Mutating a nanobody against 7,8-dihydroneopterin aldolase

The nanobody covers a mostly helical surface on 7,8-dihydroneopterin aldolase from a Chlamydiota bacterium, where leucines lie among glutamines and small polar residues, with several glutamates nearby. Every structure and binding outcome here is computed, and none is measured.

Target: MRGIIKIADLKVRCTIGVSSEEREKEQELSIDLDLESNFSKCVTTDAIEDAINYDEVIQLVRQTALSKPFRLLETFASELLHALFESFPVSWAKITVKKPALCAAIELERRR

Starting nanobody: EVQLVESGGGLVQAGGSLRLSCVASGITFKILAMAWYRQPPGNERDWVATILFRTTSYADSVKGRFTVSRDNAKNTLYLQMNSLEPEDTATYYCWDAANQIWGQGTLVTVSS

Co-folded model of the target and the binder:
Amino acid sequence: MRGIIKIADLKVRCTIGVSSEEREKEQELSIDLDLESNFSKCVTTDAIEDAINYDEVIQLVRQTALSKPFRLLETFASELLHALFESFPVSWAKITVKKPALCAAIELERRR
Amino acid sequence: EVQLVESGGGLVQAGGSLRLSCVASGITFKILAMAWYRQPPGNERDWVATILFRTTSYADSVKGRFTVSRDNAKNTLYLQMNSLEPEDTATYYCWDAANQIWGQGTLVTVSS
Repeated sequence: MRGIIKIADLKVRCTIGVSSEEREKEQELSIDLDLESNFSKCVTTDAIEDAINYDEVIQLVRQTALSKPFRLLETFASELLHALFESFPVSWAKITVKKPALCAAIELERRR
Repeated sequence: EVQLVESGGGLVQAGGSLRLSCVASGITFKILAMAWYRQPPGNERDWVATILFRTTSYADSVKGRFTVSRDNAKNTLYLQMNSLEPEDTATYYCWDAANQIWGQGTLVTVSS
């Protein structure tokens, strides 16, 4: 049983931008995640150990955003995708990173 | 409360090596991302290196000379600094992305 975990409108405050002036101001990003995984075991056992833990995903997103000074949303999304595939048993993921103040977004996806 | 304590700074001649340590205590989340920053005299704090899960990244100015690592059992972040140059003179700070806190800093002085 394949399923998709969806996290929508995750708000993250960070400093991201091309110029040092942009990076001096904290910004809010809105992040959507779609994560495909196999639900067969967790739906049988009802055990958190057999599922992708939403709280752990959210912590990974927040810590990635604050892990270093990113210039580009594309770089942030790429590193976040890599960290998701290393940390969780996902088969496909899609990340949308929105910069609401600029009405701009990027979307990145990867299949294992 | 979470605290970060850096150590290992000192005076070293150009070409020499130092190893910095950062011990984290009072941890309430799994720490996925930790980083080293440095502040040269009279300048802003600059990013040096990050460890996110198993992935490391480095500022261009230190690539090949500096290595970040950590010991999760001891909650300790390390920075191995080789082939030191006078331009590496700075106060080095540990950053914990999970709790968004800085250490007190440890001074590294590289003499000609």

Numbering is sequential along each chain, not an antibody scheme, and all mutations are in the nanobody. Initially, CDR1 hydrogen-bonds through its backbone to target Q63, CDR2 spans target T64, S67 and the helix bearing E86, and CDR3 lies against target Q63 and L66.

1. S57T+Q100R. In CDR2, S57 hydrogen-bonds to target K68; in CDR3, Q100 rests on target L66. The pair is predicted to boost binding and becomes the working design. T57 only grazes the target, while R100 keeps the leucine contact, forms a salt bridge with target E26 and bonds to the target R13 backbone. These polar links may explain the gain, though neither mutation is tested alone.

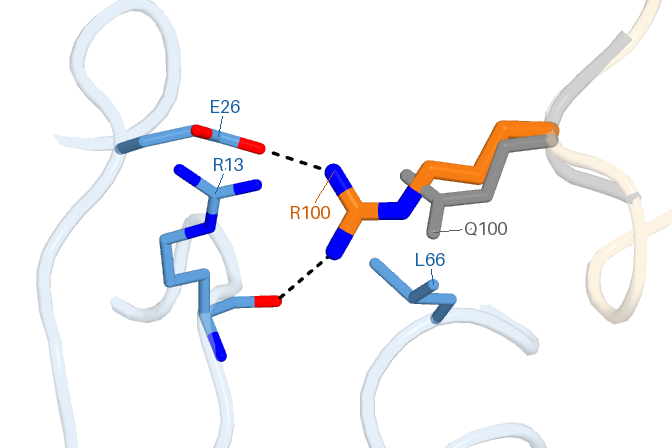
Q100R beside target R13, E26 and L66, with the old side chain gray, the new one orange and target residues blue. Throughout, dashed lines are the polar contacts of just the one model drawn; a bond that most other predictions lack is treated as absent in the text.

2. A33N+L52Y. A33 sits against target Q63 and S67, its backbone bonded to the glutamine, and L52 touches target T64 and A83. The variant is a far poorer predicted binder and is dropped. It cannot be placed reliably, so crowding by the larger, more polar side chains is only a guess.

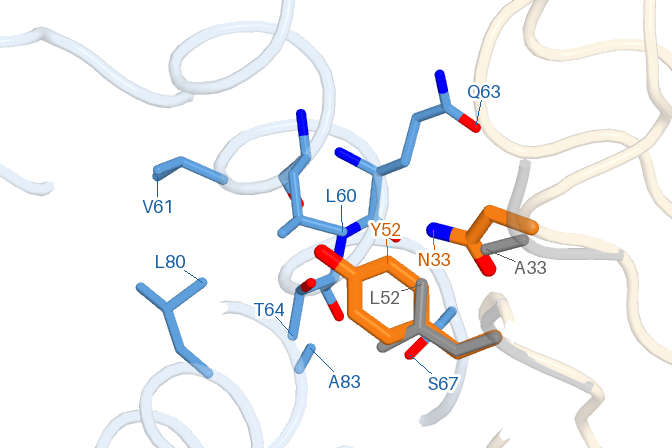
A33N+L52Y, overlaid on the earlier pose, near target Q63, T64, S67 and A83.

3. F53W+T55G. F53 lies on target E86 and S87, while T55 touches and hydrogen-bonds to target H82. Predicted binding falls sharply, and the working design stands. No dependable pose emerges; the indole may be too large, or glycine may loosen CDR2.

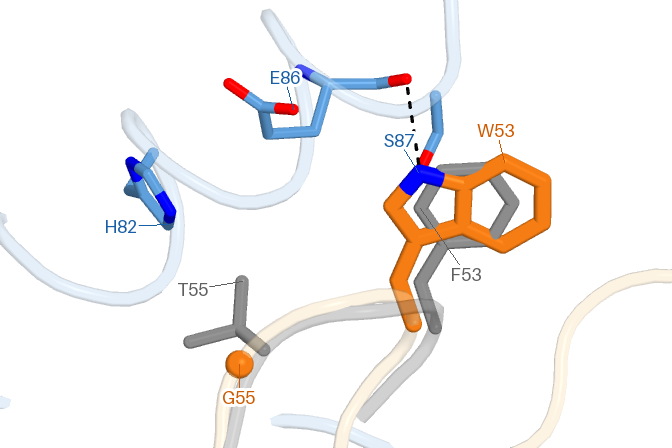
F53W+T55G with target H82, E86 and S87.

4. A97Y+A98S. Both CDR3 alanines touch target Q63, and A97 also meets target L66. This variant is expected to be a much weaker binder and is set aside. Its placement is uncertain, but a tyrosine could plausibly overfill the space a methyl group occupies.

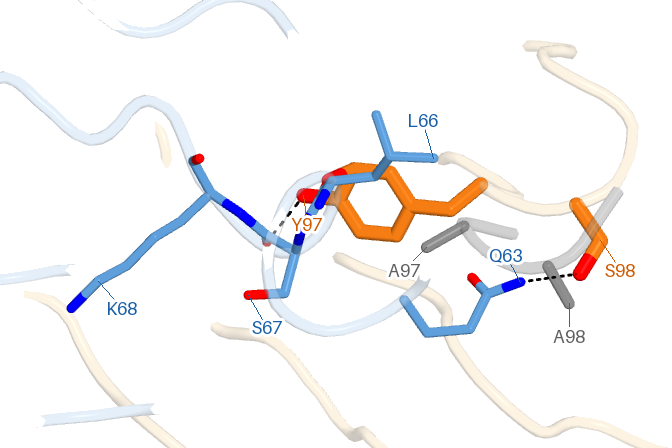
A97Y+A98S with target Q63, L66, S67 and K68.

5. L32Y+R54K. L32 in CDR1 contacts target Q63, and R54 in CDR2 just brushes target E86. The result is a better predicted binder, and both mutations carry forward. Y32 spreads over target Q59, L60 and Q63, with a backbone bond to the last, while K54 stays marginal. Broader coverage of the helix is a possible reason, although the two effects are not separated.

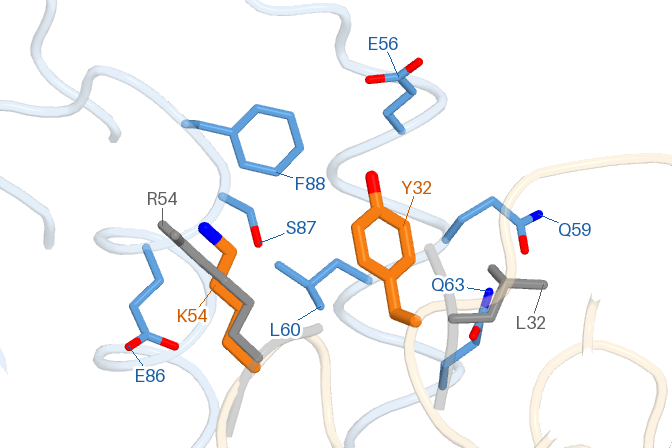
L32Y+R54K near target Q59, L60, Q63 and E86.

6. T50L+F53W. T50 in CDR2 touches target S67 and bonds to its backbone; F53 meets target E86 and S87. Together the mutations are predicted to diminish binding greatly, and neither is kept. L50 contacts target S67 and K68 without the hydrogen bond, and W53 retains only target S87. Nanobody K30 gains a salt bridge to target E56 while A33 leaves target S67, suggesting an unfavorable shift in seating.

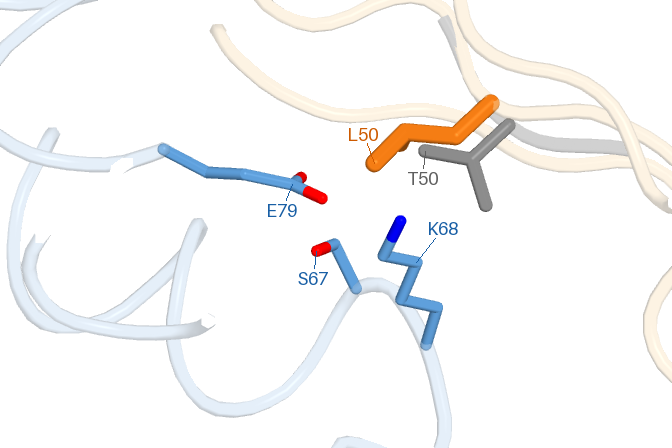
T50L with target S67, K68 and E79.

7. T55S+A98F. T55 leans on target H82 and hydrogen-bonds to it and to target E86; A98 touches target Q63. A far poorer predicted binder results, leaving the working design unchanged. F98 extends to target Q59, but S55 keeps only the histidine bond, and R100 loses its bond to target R13. Those losses may outweigh the added packing.

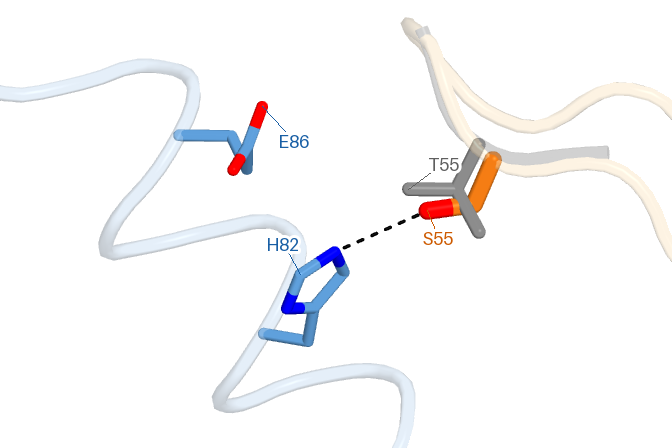
T55S with target H82 and E86.

8. A33V+R100N. A33 nestles against target Q63 and S67, and R100 engages target R13, E26 and L66. Much weaker binding is expected, so the pair is discarded. Without a trustworthy pose the cause is open: branched valine may crowd the helix, and asparagine lacks arginine's reach and charge.

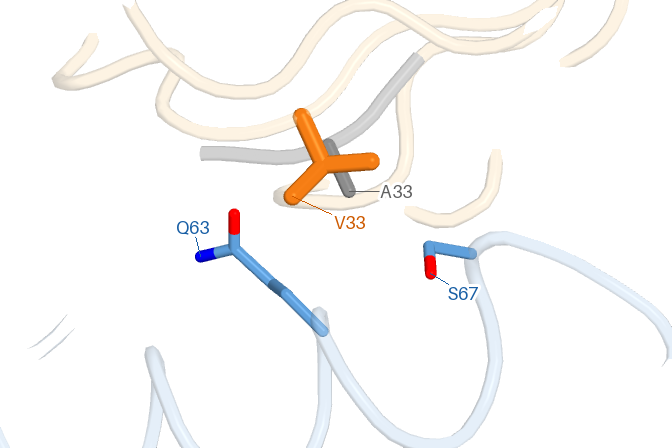
A33V with target Q63 and S67.

9. F29L+A97G. F29 in CDR1 touches target Q59, and A97 contacts target Q63 and L66. The changes are predicted to diminish binding severely and are not retained. The complex is too uncertain to read, though both mutations remove nonpolar surface that may help seat the loops.

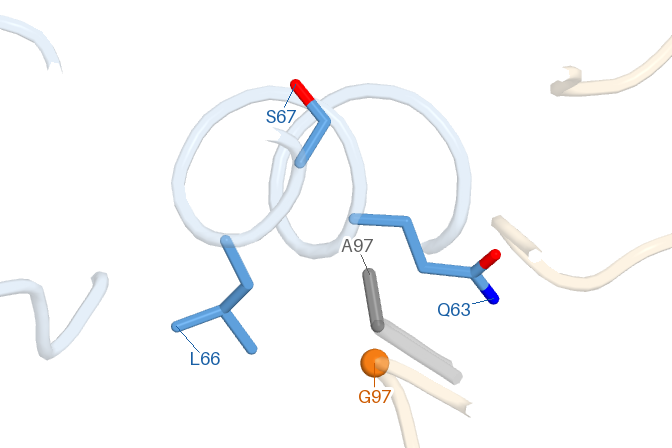
A97G with target Q63, L66 and S67.

10. F53V+A98F. F53 covers target E86 and S87, and A98 meets target Q63. This combination is expected to be a stronger binder and becomes the working design. V53 settles on target A83 and E86, F98 spans target Q59 and Q63, and T57 gains a hydrogen bond to target K68. F98 makes the same contacts in trial 7, so the opposite outcomes probably reflect its partner mutations.

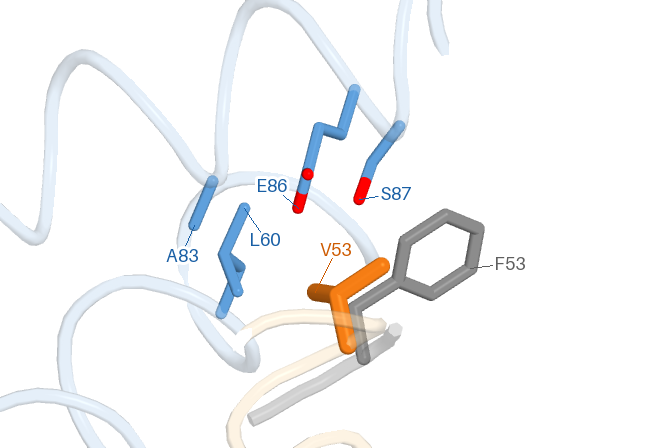
F53V with target L60, A83, E86 and S87.

11. Y32N+A97E. Y32 lies across target Q59, L60 and Q63, while A97 abuts target Q63 and L66. The variant is a much poorer predicted binder and goes no further. No clear binding mode is found; a carboxylate beside leucine could be costly, as could losing the ring.

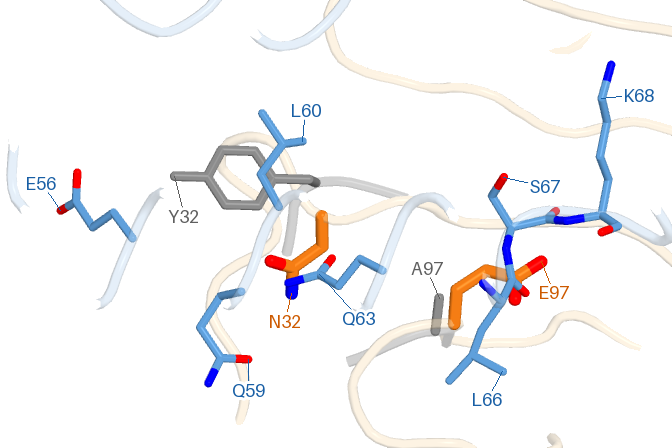
Y32N+A97E, superposed on the earlier pose, near target Q59, L60, Q63 and L66.

12. Y32L+T57S. Both positions return to their starting residues, from a Y32 covering target Q59, L60 and Q63 and a T57 bonded to target K68. Predicted binding is essentially unchanged, and the working design stays. L32 gives up target Q59 but keeps its backbone bond, and S57 still bonds to the lysine. Neither tyrosine nor threonine seems essential here.

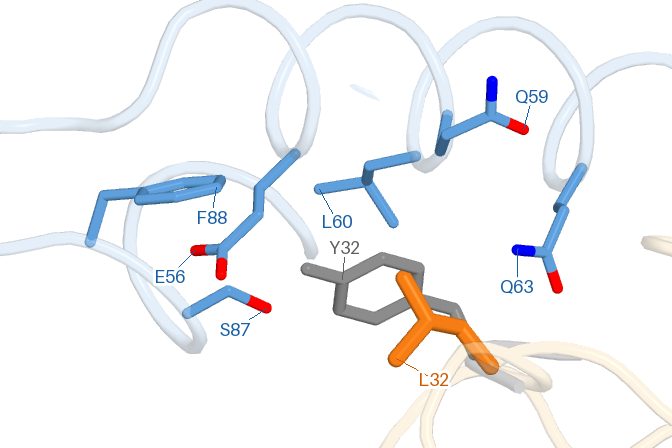
Y32L near target Q59, L60 and Q63.

13. Y32M+L52Y. Y32 contacts target Q59, L60 and Q63, and L52 rests on target T64 and A83. Predicted binding drops steeply, and both are rejected. M32 behaves like the tolerated leucine. Y52 adds hydrogen bonds to target S67 and E79, yet A33 loses target S67 and V53 loses target A83 and E86. The larger ring probably displaces its neighbors.

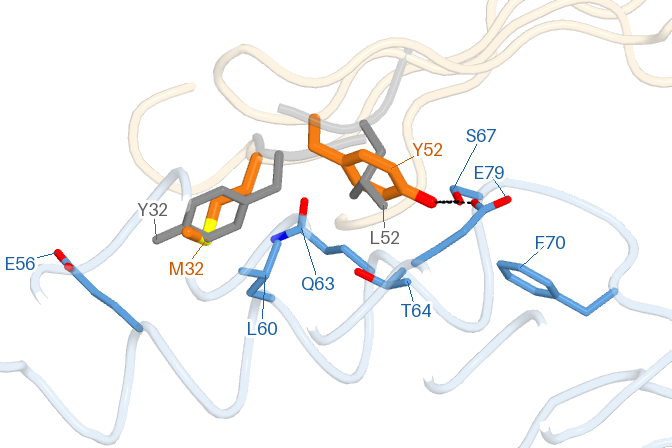
Y32M+L52Y near target L60, Q63, T64, S67 and E79.

14. W95F+F98T. In CDR3, W95 hydrogen-bonds to the target L66 backbone, and F98 lies on target Q59 and Q63. This is a poorer predicted binder and is not adopted. F95 touches the leucine but has no side-chain donor, while T98 bonds to target Q63 and loses target Q59. The missing indole bond, reduced packing or loss of T57's bond to target K68 could each contribute.

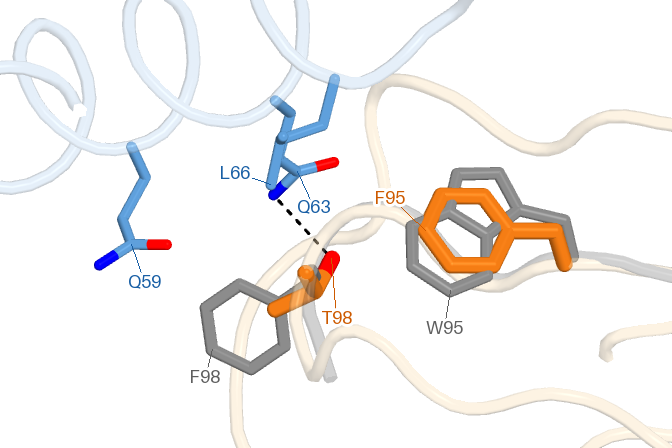
W95F+F98T with target Q59, Q63 and L66.

15. A33W+F98V. A33 fits against target Q63 and S67, and F98 against target Q59 and Q63. The variant is expected to be a far weaker binder, so the working design holds. It has no convincing pose, but tryptophan seems unlikely to fit where the CDR1 backbone approaches the helix so closely.

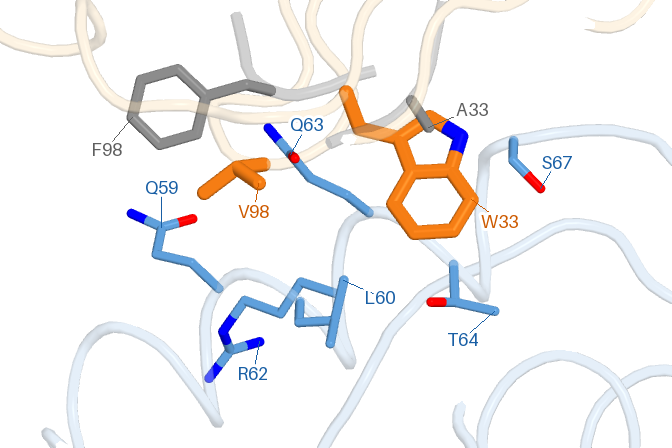
A33W+F98V near target Q59, Q63, T64 and S67.

16. T50W+T55R. T50 hydrogen-bonds to the target S67 backbone, and T55 to target E86. The pair is predicted to diminish binding greatly and is abandoned. W50 reaches target T64, S67, K68, F70 and E79, and R55 forms a salt bridge with that glutamate. However, the threonine bonds vanish, A33 leaves target S67 and T57 releases target K68. Added bulk apparently costs the close fit.

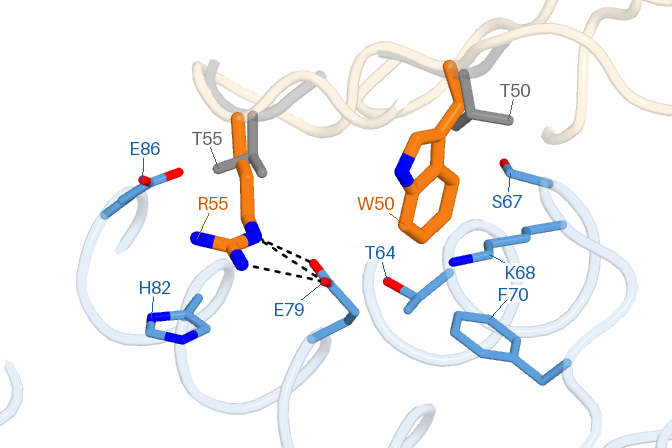
T50W+T55R near target S67, K68, F70, E79, H82 and E86.

17. I31V+Y32E. I31 in CDR1 skims target Q63, while Y32 covers target Q59, L60 and Q63. The variant is a comparable predicted binder and does not replace the working design. V31 remains peripheral, and E32 touches target L60 and preserves the backbone bond to target Q63. That bond may matter more than the side chain.

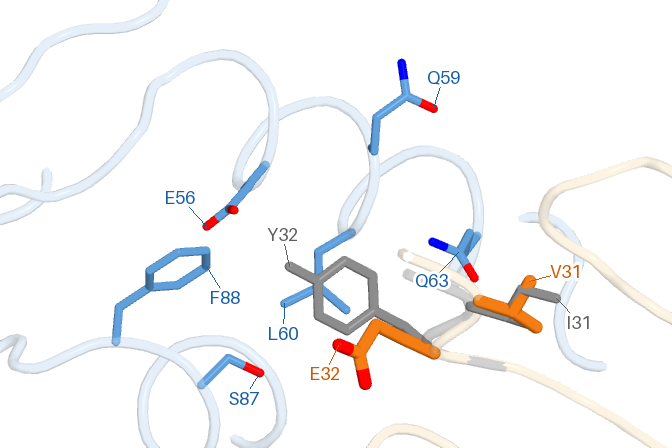
I31V+Y32E near target E56, Q59, L60 and Q63.

18. Y32P+R100Y. Y32 lies along the helix with its backbone bonded to target Q63; R100 at this stage simply rests on target L66. Far weaker binding is predicted, and the pair is dropped. P32 makes no lasting contact, A33 loses target S67, and Y100 moves onto target R13 and E26. Proline lacks an amide hydrogen and restricts the backbone, which could disrupt CDR1, though Y100 may contribute.

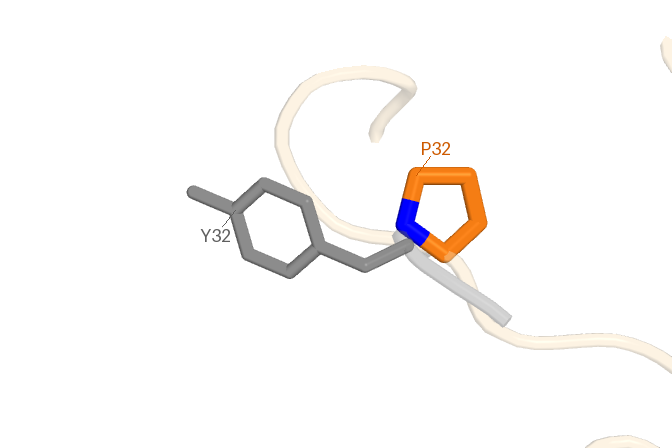
Y32P, with the old nanobody laid onto the new pose and no target residue near enough to draw.

19. I31T+L52F. I31 lightly contacts target Q63, and L52 sits on target T64 and A83. The outcome is a much poorer predicted binder, which is not kept. T31 stays marginal and F52 additionally reaches target L60, but A33 loses packing on target Q63, V53 leaves target A83 and T57 loses its bond to target K68. Again, an aromatic at position 52 seems to unseat other contacts.

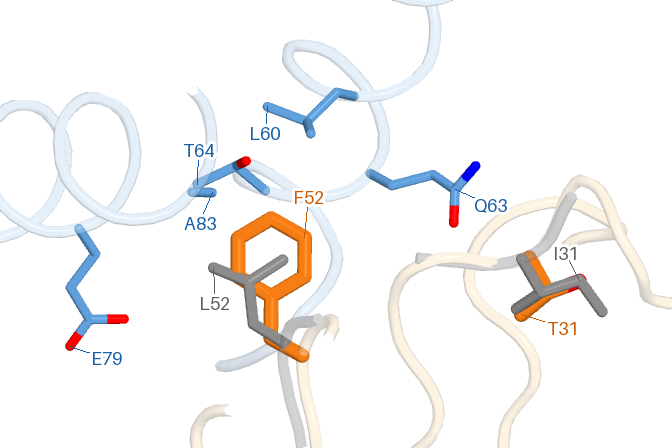
I31T+L52F near target L60, Q63, T64 and A83.

The best design overall comes from trial 10 and carries L32Y+F53V+R54K+S57T+A98F+Q100R. It is a far better predicted binder than the starting nanobody, and its interface is modelled with confidence.

Final nanobody: EVQLVESGGGLVQAGGSLRLSCVASGITFKIYAMAWYRQPPGNERDWVATILVKTTTYADSVKGRFTVSRDNAKNTLYLQMNSLEPEDTATYYCWDAFNRIWGQGTLVTVSS

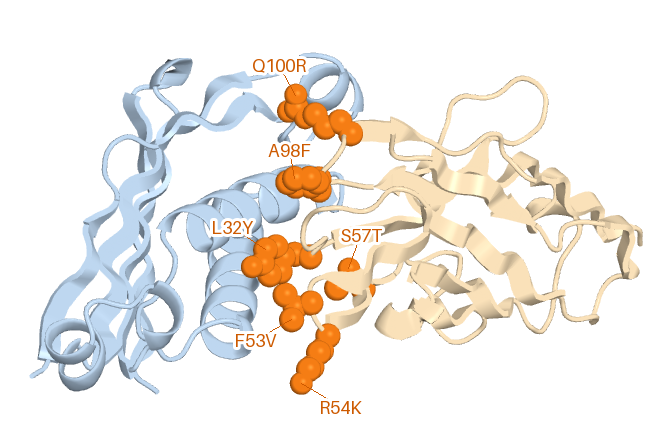
The final complex, with the target pale blue, the nanobody pale orange and side chains that differ from the start as orange spheres.

The predictions favor a close fit along the target helix from Q59 to S67. The nanobody backbone at K30, Y32 and A33 bonds to target Q63, while T50 and W95 bond to the target backbone at S67 and L66, which argues for keeping that small hydroxyl and that indole. Framework W47 covers target K68 and P69. Around these anchors, the favored nanobody has alanine at 33 and 97, leucine at 52, compact valine at 53 and threonine at 55. F98 and R100 accompany predicted gains, though neither is isolated. Position 32 accepts tyrosine, leucine or glutamate, and 57 serine or threonine.

Because mutations come in pairs, individual blame is tentative, but the predictions disfavor larger residues at nanobody positions 33, 50 and 97, glycine at 97, aromatics at 52, tryptophan at 53 and proline at 32. On this surface, extra contacts are not expected to pay when they displace the close ones already in place.